The target is a DUF2513 domain-containing protein from Lactobacillaceae: MKLNYEALRQVMIEMQNQPLRPKQSTIVNNVVKKGFSRSDAIYSLKQAIDGGLIDGSVEADFSNTYYFDLHDITPAGHQFIDSILEDTYWNKVKKVLKEEGIPITVPSITRTIAKIFL

The starting binder is an antibody Fv, with heavy (HC) and light (LC) chains each numbered sequentially: VH: EVTLKESGPALVKPTQTLTLTCTFSGFSLTTKDNGVGWIRQPPGKALEWLANIYYDDRKHYNPSLKNRLTISKDTSKNQVVLTMTNMDPVDTATYYCARLFGVLLAVWGQGTMVTVSS VL: DIQMTQSPSSLSASVGDRVTITCLASEDIDKRLAWYQQKPGKAPKLLIYAADTLFSGVPSRFSGSGSGTDYTLTISSLQPEDFATYYCQQLDDTPYTFGGGTKVEIK

All structures and effects described here come from computational prediction, not from measurement.

Does the LC D92L variant lose or gain affinity relative to the starting binder? It is predicted to lose affinity. The replacement exchanges an acid in CDR-L3 for a hydrophobic side chain, but neither version is placed reliably on the target, so no contact can be blamed.

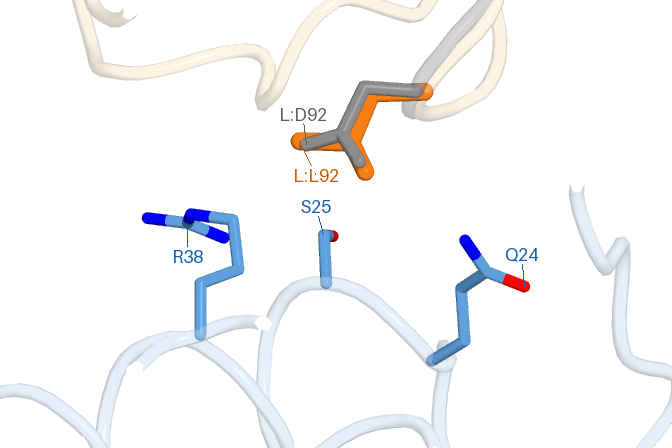
LC D92L near target Q24, S25 and R38, with the old binder laid onto the new pose (old side chain gray, new one orange, target residues blue). Each close-up shows one of several predicted models, with close polar atoms joined by dashes; the text follows the consensus of the predictions, so the two can differ.

Does binding rise after HC D33N/LC D92H? No, modelled binding falls. This step removes an acid from both CDR-H1 and CDR-L3. Their effects cannot be separated, and there is no dependable pose to interpret.

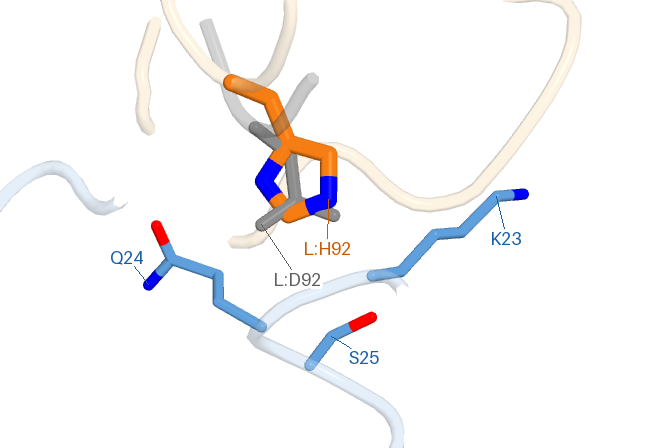
LC D92H with target K23, Q24 and S25.

Does the LC R32D variant bind less well than the parent sequence, the best design so far? Yes, it is expected to bind less well. The charge at this CDR-L1 position is reversed, but the docking is uncertain before and after, leaving the cause open.

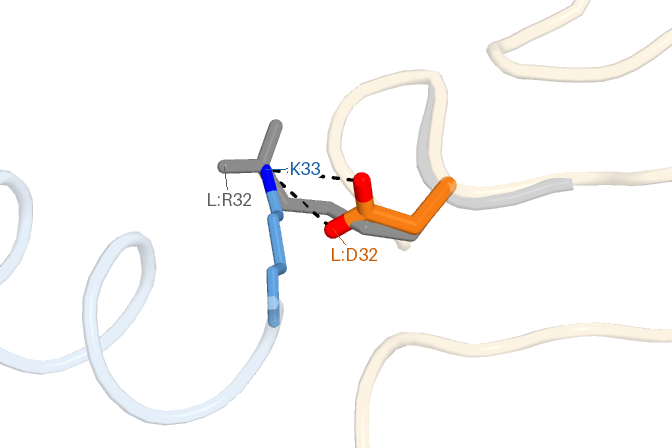
LC R32D and target K33, with the old binder superimposed on the new pose.

Could HC G102L boost binding? No, the prediction is for reduced binding. Leucine adds bulk to CDR-H3 and allows less backbone freedom than glycine. Either might matter, though neither complex is defined well enough to tell.

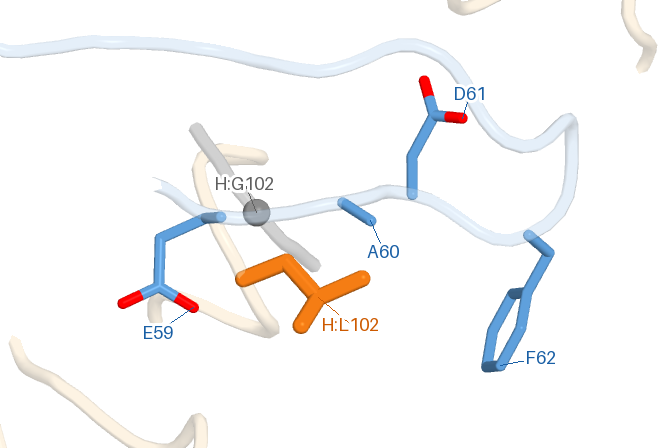
HC G102L beside target E59, A60, D61 and F62.

What does LC D28A do to binding strength? Computed binding strength decreases. Alanine strips a carboxylate from CDR-L1, and again no trustworthy contacts account for the result.

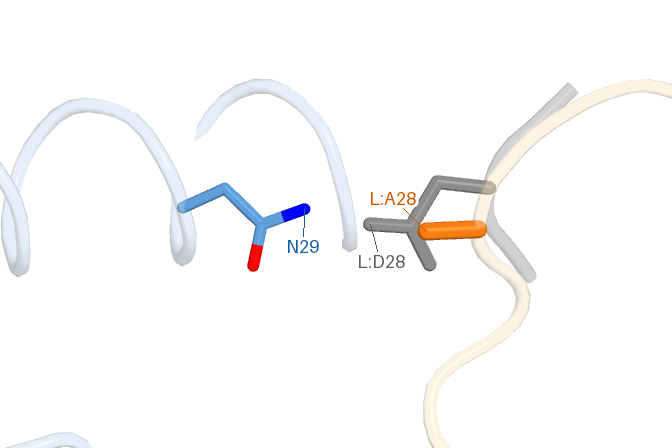
LC D28A with target N29.

If the parent sequence acquires LC R32T, which way does binding move? Downward, according to the prediction. A small neutral residue, like the acid before it, fails to improve on this arginine or to settle the pose. The starting binder remains the parent sequence.

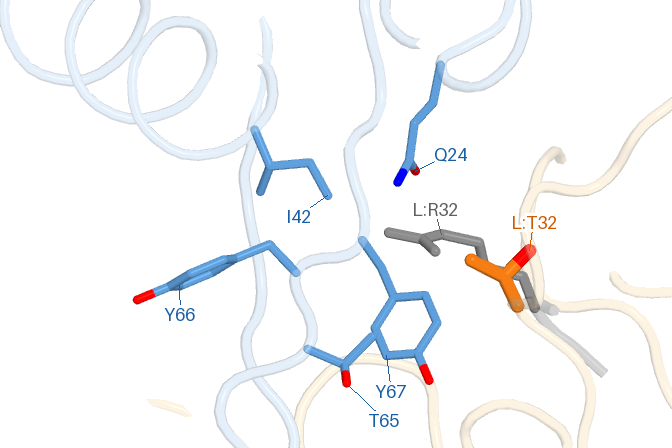
LC R32T with target Q24, I42, T65, Y66 and Y67.

Is affinity lost or gained with LC E27S/T53N? Predicted affinity is gained, and both replacements are carried forward. The binder now takes a well-defined position, in which LC S27 in CDR-L1 hydrogen-bonds to target K23 and LC N53 in CDR-L2 grazes target S63. Both are polar side chains meeting polar loop residues. They arrive together, and there are no reliable earlier contacts for comparison, so neither can take the credit alone.

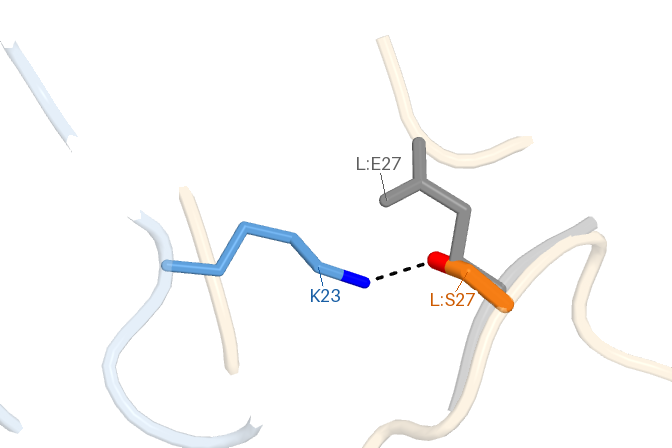
LC E27S with target K23.

Does binding rise after LC D93E? No, it is predicted to fall. In CDR-L3, LC D93 rests against target K23, whereas glutamate only brushes it. LC R32 gains contact with target Q24, but LC I2, D30 and Y49 lose their packing against target K23, R38 and S63, respectively. Since the charge is unchanged, the extra length probably spoils the fit.

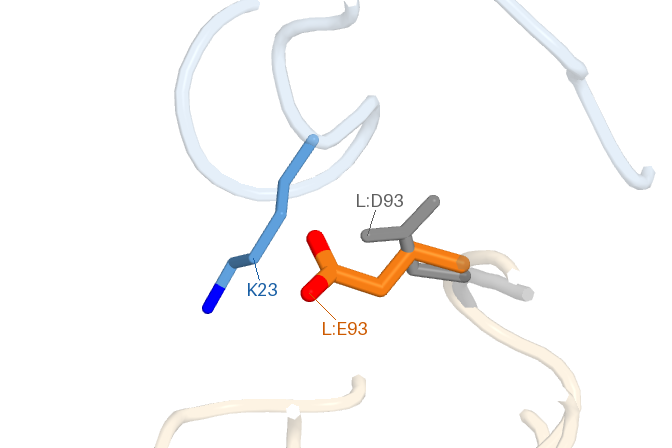
LC D93E with target K23.

Does the HC R58Y variant bind less well than the parent sequence? Yes, its modelled binding is weaker. HC R58 in CDR-H2 forms a salt bridge with target E59. Tyrosine instead lies against target G56 and S57 and hydrogen-bonds to target D69 and H71, while HC H60 also gains a bond to target D69. Packing is lost elsewhere, including HC V103 on target E59 and LC A50 on target T65. The new hydrogen bonds apparently do not make up for a positive charge beside this acidic strand, and the arginine stays.

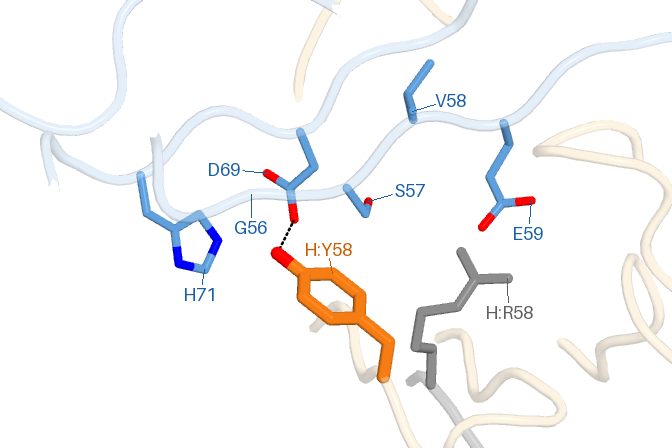
HC R58Y with target G56, S57, V58, E59, D69 and H71.

Could HC F101M strengthen binding? Yes, it is expected to, and it joins the parent sequence. The CDR-H3 phenylalanine lies against target D61 and F62, while methionine in this model keeps only the contact with F62. LC D30, Y49 and F55 also lose packing against target R38, S63 and F62, respectively. A flexible methionine may fit the target's aromatic ring more comfortably, but the contacts alone do not explain the gain.

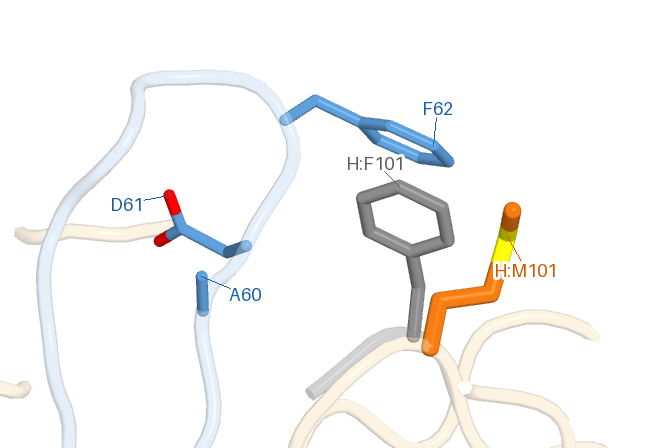
HC F101M beside target A60, D61 and F62.

How does LC R32Y affect binding strength? Predicted strength decreases sharply. The arginine hydrogen-bonds to the backbone of target Y66 and leans on target Y67. With tyrosine in this background, the binder no longer has a reliable pose, so the structural cause is unclear. The parent sequence is unchanged.

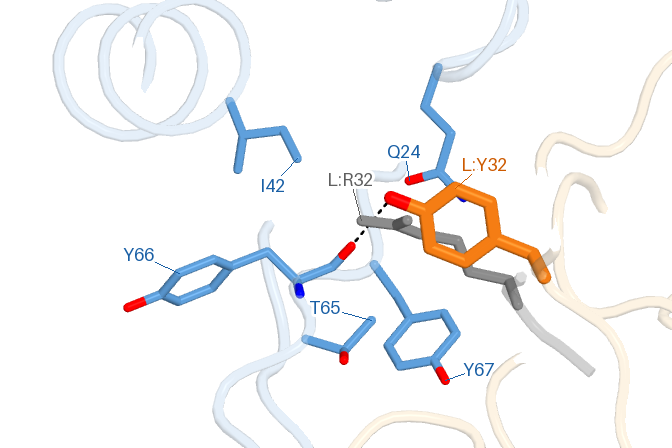
LC R32Y with target Q24, I42, T65, Y66 and Y67.

Were the parent sequence to acquire LC Y49L/L91F, where would binding go? Steeply downward, in the model. The framework residue LC Y49 sits against target D61, and LC L91 in CDR-L3 against target Y67. After the replacements, the docking becomes uncertain. Removing a ring at one site or crowding one into the other could be responsible, and this step cannot distinguish them.

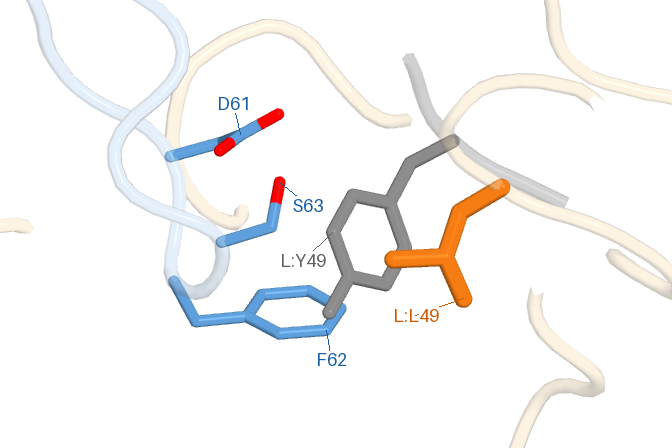
LC Y49L with target D61, F62 and S63.

Does the HC V103P variant lose or gain affinity? It gains predicted affinity and becomes the parent sequence. Valine in CDR-H3 touches target E59 and Y67, and proline retains only Y67. HC D33 gains a hydrogen bond to the backbone of target A60 and sheds a close like-charge approach to target E59. HC H60 switches its hydrogen bond from target S57 to D69, and HC L104 moves from target D61 to F62, a more natural partner for leucine. Proline plausibly holds the loop in a shape that serves its neighbours better.

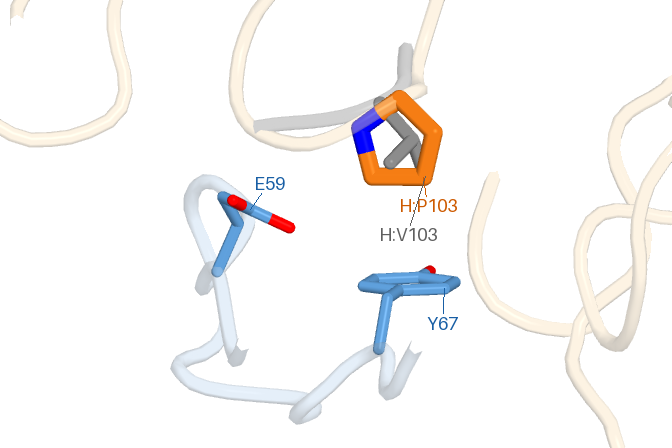
HC V103P with target E59 and Y67.

Does binding rise after LC S27E/K31I/R32Y? Yes, computed binding rises, and all three CDR-L1 replacements are kept. LC E27, the starting residue, makes a salt bridge with target K23 where serine makes a hydrogen bond. LC K31 has no steady partner, and isoleucine only skims target R38 and T65. LC Y32 preserves the arginine's contacts with target Y66 and Y67 and adds packing and a hydrogen bond to target Q24.

Elsewhere, HC K32 gains a bond to the backbone of target V58, although LC D92 loses one to target Q24 and HC D56 comes near the like-charged target E59. LC R32Y alone fares far worse in an earlier parent sequence, so its effect appears to depend on context, whether the accompanying replacements or HC P103.

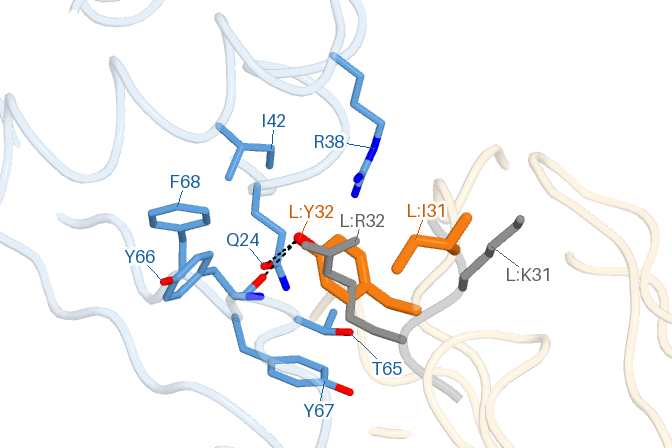
LC K31I/R32Y with target Q24, R38, I42 and T65 through F68.

Does the LC N53S/D92L variant bind less well than the parent sequence? Yes, far less well by prediction. At LC 53, faint contact with target S63 and T65 shrinks to S63 alone. The visible change is greater at LC D92, which forms a salt bridge with target K23, hydrogen-bonds to the side chain and backbone of target S25, and bonds through its own backbone to target Q24. Leucine merely rests against Q24 and S25, and the backbone bond from LC D28 to target K23 also disappears. Losing this polar network is a likely cause, though LC N53S may contribute.

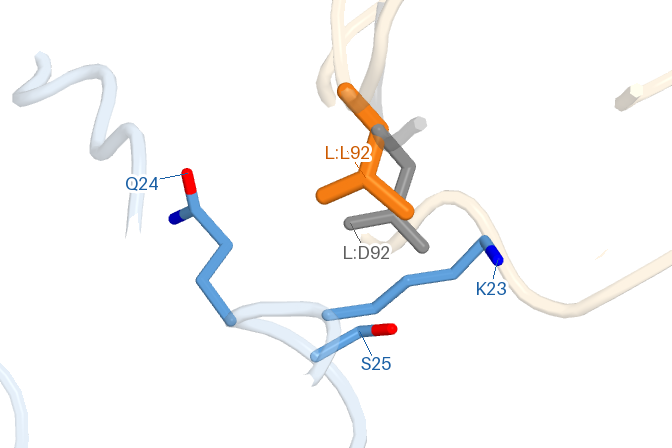
LC D92L with target K23, Q24 and S25.

Could LC Y32R/D92L improve binding? No, it is expected to weaken it. Arginine keeps the contacts with target Y66 and Y67 but lacks tyrosine's hold on target Q24, and leucine again trades the aspartate's polar bonds for simple packing. A new backbone hydrogen bond between HC G102 and target A60 does not appear to compensate. Both replacements thin the contacts around target Q24, and neither is kept.

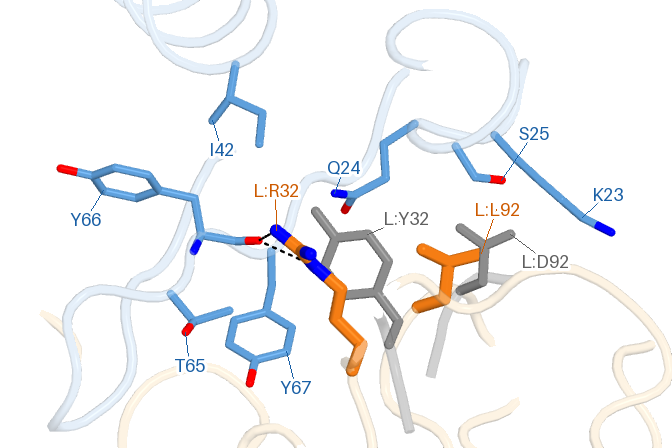
LC Y32R/D92L with target K23, Q24, S25, I42 and T65 through Y67.

What is the impact of HC K32M/HC Y55K/LC D92W on binding strength? Modelled strength decreases greatly. HC K32 in CDR-H1 bonds to the backbone of target V58, and HC Y55 in CDR-H2 lies against target E59, but neither replacement finds a steady partner. Tryptophan at LC 92 covers target Q24, S25 and V28 without the aspartate's polar bonds. The pose shifts, giving LC D28 a salt bridge with target R38 while HC D33 loses its bond to target A60 and HC L104 leaves target F62. The damage cannot be assigned to any single replacement.

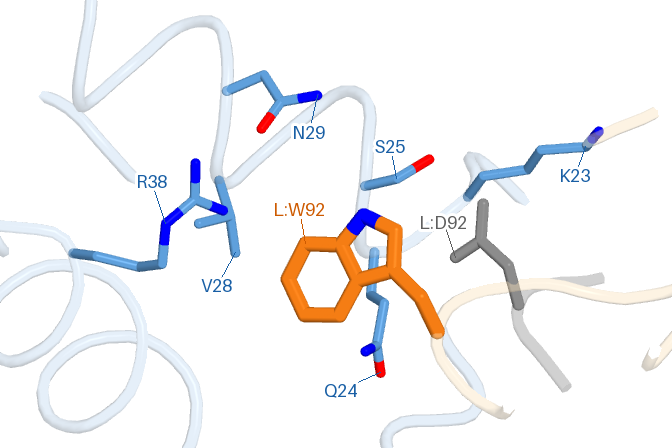
LC D92W with target K23, Q24, S25, V28, N29 and R38.

The best design overall carries HC F101M/V103P and LC K31I/R32Y/T53N, and is predicted to bind far better than the start: VH: EVTLKESGPALVKPTQTLTLTCTFSGFSLTTKDNGVGWIRQPPGKALEWLANIYYDDRKHYNPSLKNRLTISKDTSKNQVVLTMTNMDPVDTATYYCARLMGPLLAVWGQGTMVTVSS VL: DIQMTQSPSSLSASVGDRVTITCLASEDIDIYLAWYQQKPGKAPKLLIYAADNLFSGVPSRFSGSGSGTDYTLTISSLQPEDFATYYCQQLDDTPYTFGGGTKVEIK

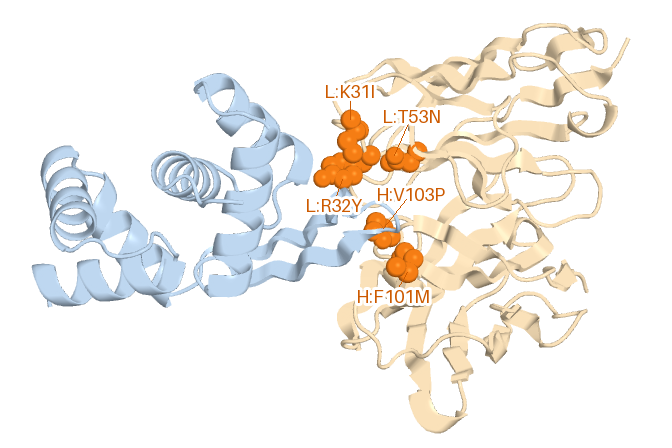
The whole final complex, with the target pale blue, the binder pale orange and side chains that differ from the start as orange spheres.

The predictions favor acidic, hydrogen-bonding side chains around target K23, Q24 and S25. LC D92 is central, since every variant that replaces it ranks lower, and the short LC D93 is preferred to glutamate. LC E27 also pairs with target K23, although serine there appears in an improved variant too. The acidic strands bearing target E59 and D69 call for the opposite charge, supplied by HC R58, with HC K32, D33, Y55 and H60 adding hydrogen bonds and packing nearby.

The target's aromatic residues favor well-fitted nonpolar surfaces. Target F62 is met by HC M101, L104 and A106 and by LC Y49 and F55. Target Y67 is met by HC P103, LC L91 and LC Y32, with that tyrosine favored only in the background containing LC E27, LC I31 and HC P103.

The predictions argue against hydrophobic residues at LC 92, tyrosine at HC 58, aspartate or threonine at LC 32, alanine at LC 28, leucine at HC 102, and the LC Y49L/L91F pair. More broadly, they discourage giving up a salt bridge in exchange for extra packing.